# Antibody variants against a tail assembly chaperone

The target is a tail assembly chaperone from Thermodesulfobacteriota.

Target sequence: MSQRKFRRAQQKSGKPQSQPQPSPSTTHQPSVQALVWYKEEHWLTLKEMFVDGDMLPASFDDWLTRAEKMKKDAEAAGDAVIKVFIDPETFPGWCESKGLPMDSEARSQLAIEVAQAQSFSV

Starting antibody Fv, numbered sequentially along each chain: VH: QVQLVQSGAEVKKPGSSVKVSCKASGYTFNTASISWVRQAPGQGLEWMGRIDPLYGTTNYAQKFQGRVTITADKSTSTAYMELSSLRSEDTAVYYCARPDLLGDRPNSLAYWGQGTTVTVSS VL: QSVLTQPPSASGTPGQRVTISCSGSSSNFGDLWINWYQQLPGTAPKLLIYDDKYRPRGVPDRFSGSKSGTSASLAISGLQSEDEADYYCAAWEPKTYPWVFGGGIKLTVL

In silico complex, binder last:
Amino acid sequence: MSQRKFRRAQQKSGKPQSQPQPSPSTTHQPSVQALVWYKEEHWLTLKEMFVDGDMLPASFDDWLTRAEKMKKDAEAAGDAVIKVFIDPETFPGWCESKGLPMDSEARSQLAIEVAQAQSFSV
Amino acid sequence: QVQLVQSGAEVKKPGSSVKVSCKASGYTFNTASISWVRQAPGQGLEWMGRIDPLYGTTNYAQKFQGRVTITADKSTSTAYMELSSLRSEDTAVYYCARPDLLGDRPNSLAYWGQGTTVTVSS
Amino acid sequence: QSVLTQPPSASGTPGQRVTISCSGSSSNFGDLWINWYQQLPGTAPKLLIYDDKYRPRGVPDRFSGSKSGTSASLAISGLQSEDEADYYCAAWEPKTYPWVFGGGIKLTVL
């Protein structure tokens, strides 16, 4: 990681782009994306648990196709990806301890907490 | 329950800067990016850039690169967009927006602020 | 990169079905997930359709989305006077990483 990335806020002119440039339409800074993930054996159980489960794709294969595309696109843009698997045995208790319903906001918050813990341990 | 509340209307002179705030509530601020979208009178929507509040990383549309700065203050759950070297064509309504789901769906801008009118005139 | 193109206007009468189009110039248009936004006069945009065809909760089923080839469509059945608004298609562009909006289409209900 170059020293310039830690000091970019002070250098406006000639600001370098840190990602590949297949297109001139944006300047992208690399980041870490925490993506909610599922194991196939958990899919139906989790989908029924989630208060918003009807907003997820009907099948695991449809969901996985979308998830893999999202990961591929993030990596093509220069981001690192952390898969955060939602565990049906532990997620309900985690939500209860946070006072959160089992929905997309809770899954995102868990993903962020996992990503932060992994980043901190580096 | 998710709310994005923006600062009030601004009247600015050419050559000056404007800084619009977007205060988020009803969710954990770090779980979603904040985008800024503007709309000149009688014109369409134009994406300006975004910030990932967790890592502070930003992406800007090339048209605004060098003039726009997007920041976030985690302690107040507030994002800011600053546009410098204002011209009359920067007269527009400026919106902040966030996606509905992180990791479970594509980024869809589901929650929008009320908009901030910025008028640039002599 | 991909540009989303919409006609500038469309019209219909109450009770009709109207279709609003969005086309792309990119060879990878089929890989994009198209969202649709409604903007009533003086208000912020509202998400109507995500991922080509799915409705958020609270959006009536008379709004529907589809995508084929290099074109996406928003259909509105049972047209009502309150549907008079601007409609935008939008996508997340993988290579450029930004949200891209179509130019918008003004729907007039006569």

All structures and outcomes here are a model's predictions, and none is measured in a laboratory.

## Heavy-chain loops and the light-chain flank

Heavy T58I/P106L is predicted to weaken binding relative to the starting design, which is the first reference. Heavy T58 hydrogen-bonds with target Q29, while heavy P106 only grazes target M70. The variant cannot be placed reliably on the target, and the effects of its mutations cannot be separated.

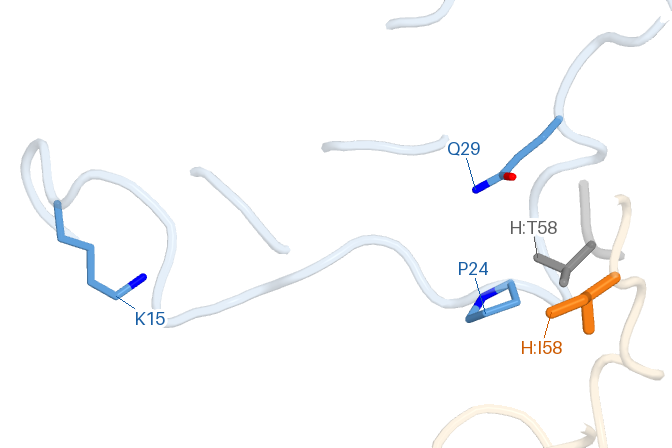
Heavy T58I beside target K15, P24 and Q29, with the old side chain gray, the new one orange and target residues blue. In every panel, a dashed line is a polar contact in that particular model; the text follows the consensus of the predictions, so the two can differ.

With heavy D104G/R105Y, the modelled interaction is about as strong as before. Glycine gives up the aspartate's salt bridge to target R107, hydrogen bond to target Y38 and packing against target V36, while tyrosine settles against target M70. Loss and gain may offset each other, and the reference stays.

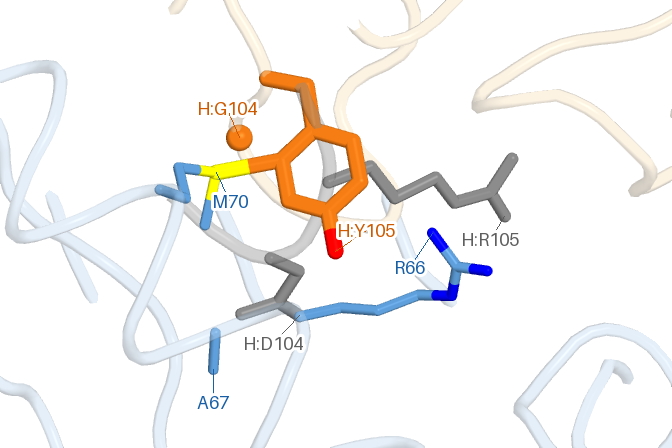
Heavy D104G/R105Y near target R66, A67 and M70, with the old binder overlaid on the new pose.

Light Y50N leaves predicted binding essentially unchanged and is not kept. This framework tyrosine rests against target M55, whereas asparagine finds no lasting partner, suggesting that the contact is dispensable.

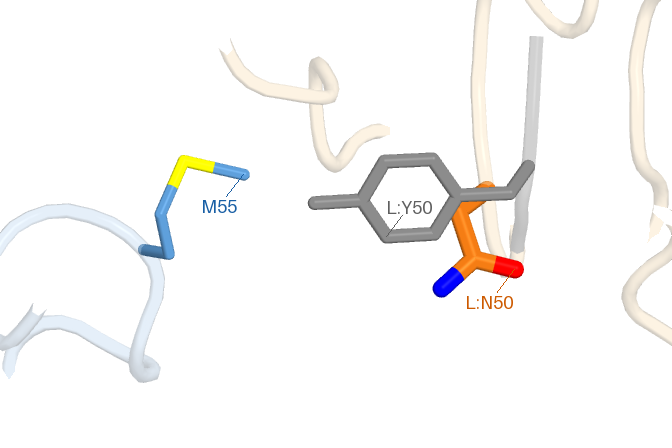
Light Y50N beside target M55.

Heavy A32G with light W33F/P94K is far less likely to bind, by the model. In the reference, light W33 lies against target R66 and K69, light P94 meets target D73, and heavy A32 has no persistent contact. The variant has no dependable pose. A smaller ring may cover the long basic side chains less well, but any of the mutations could be responsible.

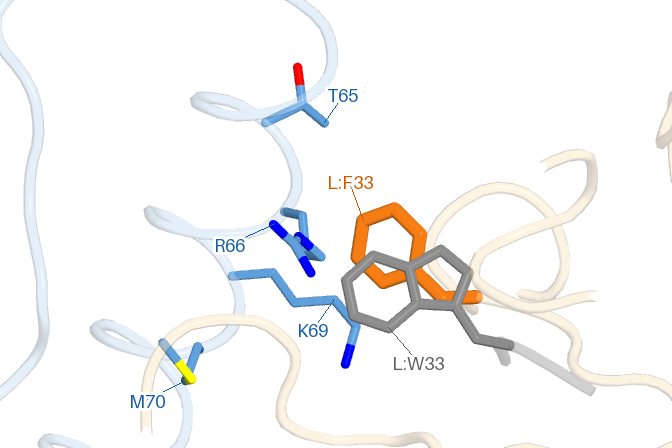
Light W33F with target T65, R66, K69 and M70.

## The target's helical stretch from S104 to Q116

Combining heavy L54F with light D31E makes little difference to predicted binding, and neither is retained. In CDR-H2, phenylalanine keeps the leucine's contact with target Q116 but loses target I112. Light E31 preserves the hydrogen bond to target K69, plausibly because that bond comes from the backbone.

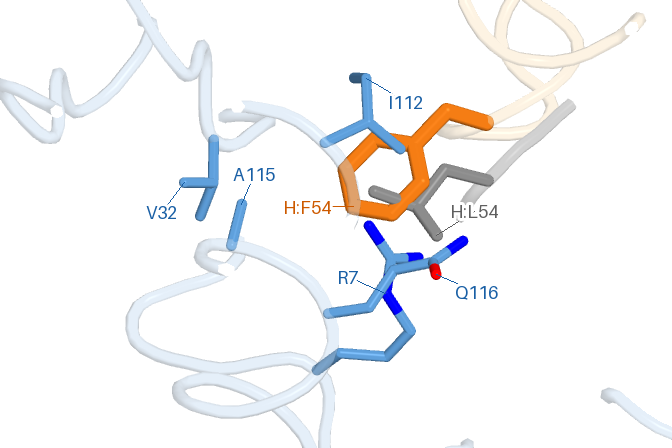
Heavy L54F with target V32, I112, A115 and Q116.

Heavy L54N is predicted to strengthen binding and becomes the reference. Asparagine trades packing against target I112 and Q116 for a hydrogen bond to that glutamine. Amides can both donate and accept hydrogen bonds, which may explain why asparagine suits this site better than leucine or phenylalanine. As the pose shifts, the heavy L101 backbone also bonds to target S104, while heavy R105 approaches the similarly charged target R66.

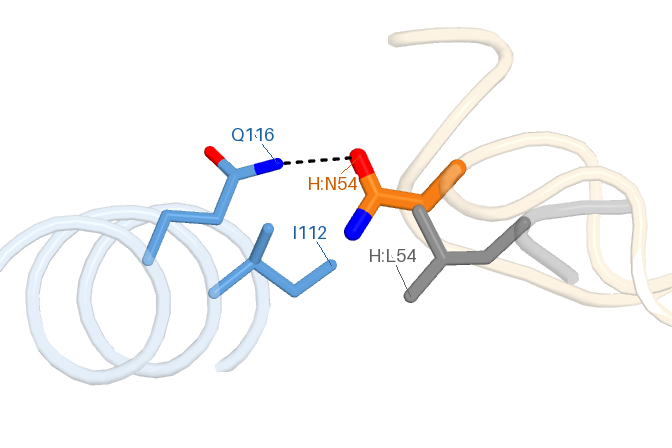
Heavy L54N beside target I112 and Q116.

Adding heavy T31I/L102W gives what is expected to be a stronger binder, and both mutations carry forward. In CDR-H1, isoleucine loses the threonine's hydrogen bonds to target E105 and S108 but lies along target E105, Q109 and I112. Its branched hydrocarbon may fit the nonpolar parts of this helical face. Heavy W102 contacts target M55 as the leucine does, and neither mutation can be credited alone.

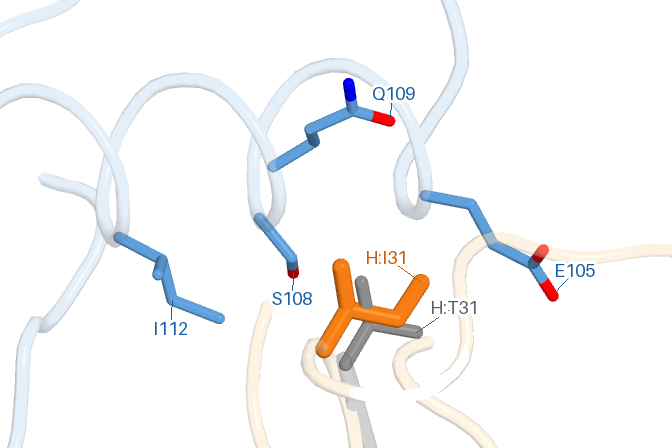
Heavy T31I with target E105, S108, Q109 and I112.

When heavy I31T/N54L accompanies light W33L, the modelled interaction gets much weaker. Heavy T31 touches only target Q109, heavy L54 exchanges the hydrogen bond to target Q116 for packing, and light L33 keeps target K69 but loses target R66. The cost may therefore be spread over both chains.

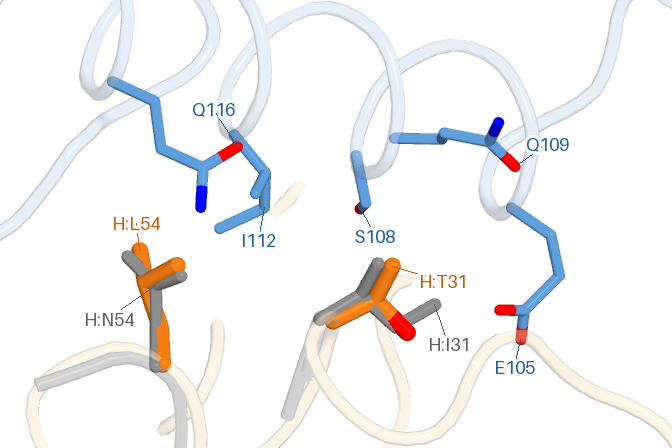
Heavy I31T/N54L with target E105, S108, Q109, I112 and Q116.

## Light-chain loops and the interface margins

Light E93I, in CDR-L3, has no clear effect on predicted binding and is set aside. Neither side chain engages the target steadily, which probably explains why removing the charge is tolerated.

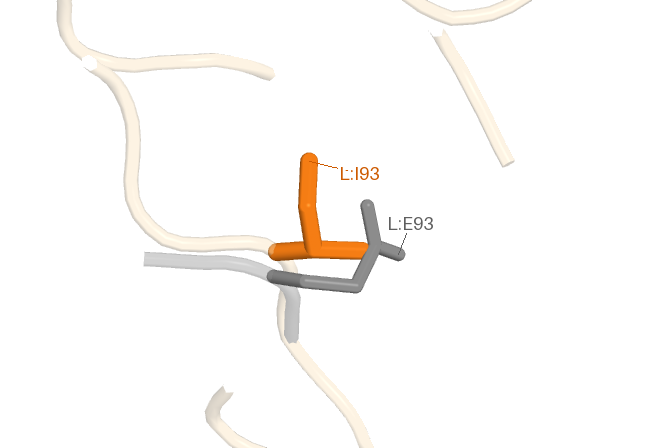
Light E93I, with no target residue near enough to draw.

The light W33D/W92L/P98A variant is expected to be a weaker binder. Although aspartate is opposite in charge to target R66 and K69, it holds neither, and the tryptophan's packing disappears. Light W92 and P98 have no stable target contacts in the reference, so light W33D is a plausible cause, though the others could alter the shape of CDR-L3.

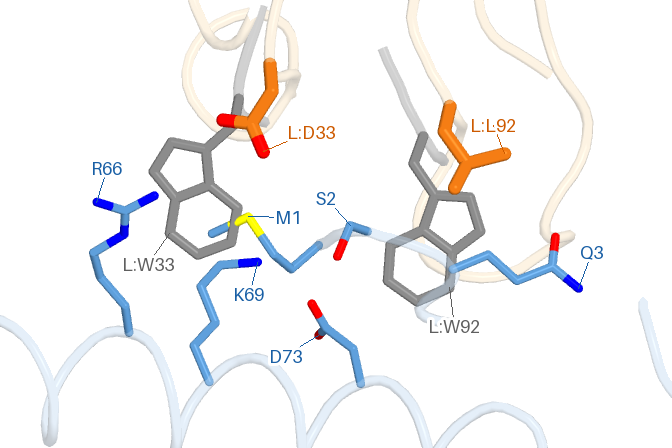
Light W33D/W92L with target M1, S2, R66, K69 and D73.

Heavy D52T is predicted to weaken binding sharply. Neither residue contacts the target consistently, so direct contacts do not explain the result. The pose shifts, bringing heavy N54 against target I112 and taking heavy T28 off target Q109. One possibility is that the aspartate helps organize CDR-H2.

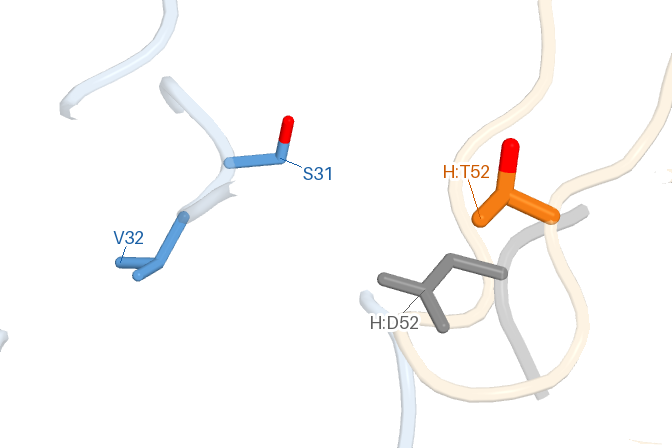
Heavy D52T near target S31 and V32.

By the model, light D31F/W33E/Y54I is much less likely to bind. In the reference, the light D31 backbone bonds to target K69 and light W33 covers target R66 and K69, while light Y54 has no regular partner. No trustworthy pose emerges for the variant. Losing the tryptophan again coincides with a setback, but that mutation is not isolated.

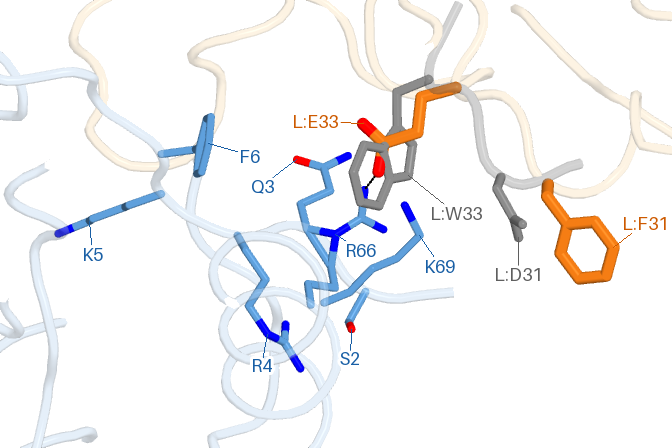
Light D31F/W33E with target S2 through F6, R66 and K69.

With light P56H/K95I/Y97M, the modelled interaction gets weaker. Light I95 gains contact with target A76, but methionine loses the tyrosine's contact with target A77, and histidine loses the proline's faint touch on target M55. The neighboring light R57 also drops its hydrogen bond to the target V51 backbone. These losses may outweigh the new packing.

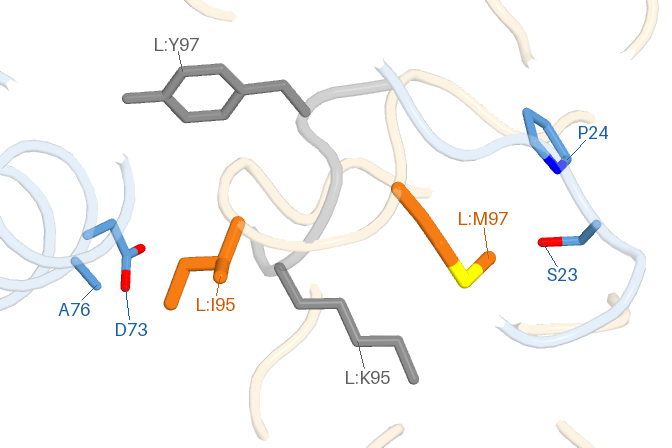
Light K95I/Y97M with target S23, P24, D73 and A76, with the old binder overlaid on the new pose.

Light N28E is about as likely to bind as the reference, by the model, and is not adopted. This CDR-L1 position makes no sustained target contact before or after, so the added charge appears to have no partner.

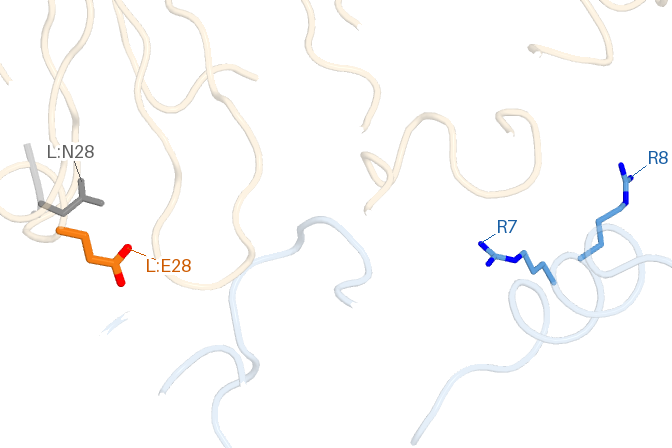
Light N28E near target R7 and R8.

## CDR-H3 beside target M55, R66 and M70

Heavy W102L/R105S/A110G is expected to be a far stronger binder and becomes the reference. Leucine maintains contact with target M55, and heavy position 110 has no steady contact in either form. Serine only brushes target R66 and M70, where arginine presses against both, so it may relieve repulsion from target R66. Light W33 now reaches target M70, and the backbones of heavy I31 and L101 bond to target S108 and S104, respectively. Charge relief remains an inference: the mutations arrive together, and heavy D104G/R105Y also removes the arginine without a net gain.

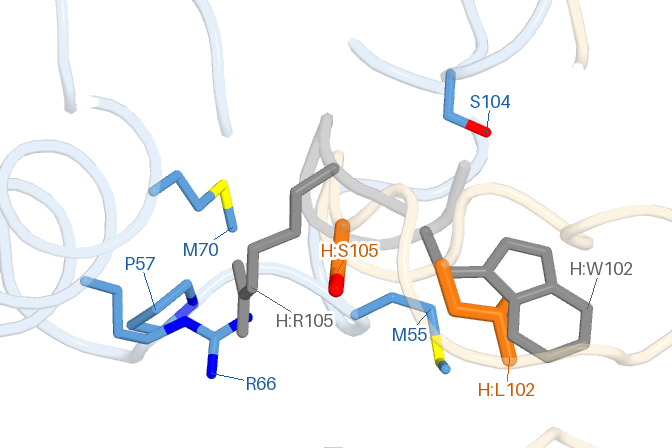
Heavy W102L/R105S with target M55, P57, R66, M70 and S104.

## The interface as a whole

The best design of the series carries heavy T31I/L54N/R105S/A110G with an unchanged light chain, and is predicted to bind far more strongly than the start.

Final sequence: VH: QVQLVQSGAEVKKPGSSVKVSCKASGYTFNIASISWVRQAPGQGLEWMGRIDPNYGTTNYAQKFQGRVTITADKSTSTAYMELSSLRSEDTAVYYCARPDLLGDSPNSLGYWGQGTTVTVSS VL: QSVLTQPPSASGTPGQRVTISCSGSSSNFGDLWINWYQQLPGTAPKLLIYDDKYRPRGVPDRFSGSKSGTSASLAISGLQSEDEADYYCAAWEPKTYPWVFGGGIKLTVL

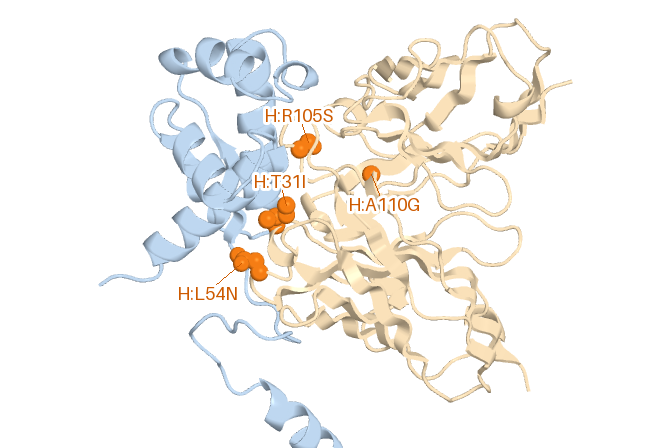
The final complex, with the target pale blue, the binder pale orange and side chains that differ from the start as orange spheres.

Along the target's helical stretch, the predictions favor an amide at heavy 54 to hydrogen-bond with target Q116, and aspartate over threonine at heavy 52, which bonds to target S31 in the final complex. Single mutations support both preferences. Combined mutations point, less directly, to a branched hydrophobic residue at heavy 31, a small neutral one at heavy 105, and tryptophan at light 33 across target R66, K69 and M70.

Around these positions, the modelled interface pairs heavy R98 with target E105, heavy D104 with target R107, light D51 with target R66, and light R57 with target D54, although none of these salt bridges is tested alone. Leucine at heavy 102 appears sufficient against target M55, and light Y97 covers target A77. On balance, the predictions favor avoiding a positive charge beside target R66, a hydrophobic residue at heavy 54, and smaller or acidic replacements for light W33.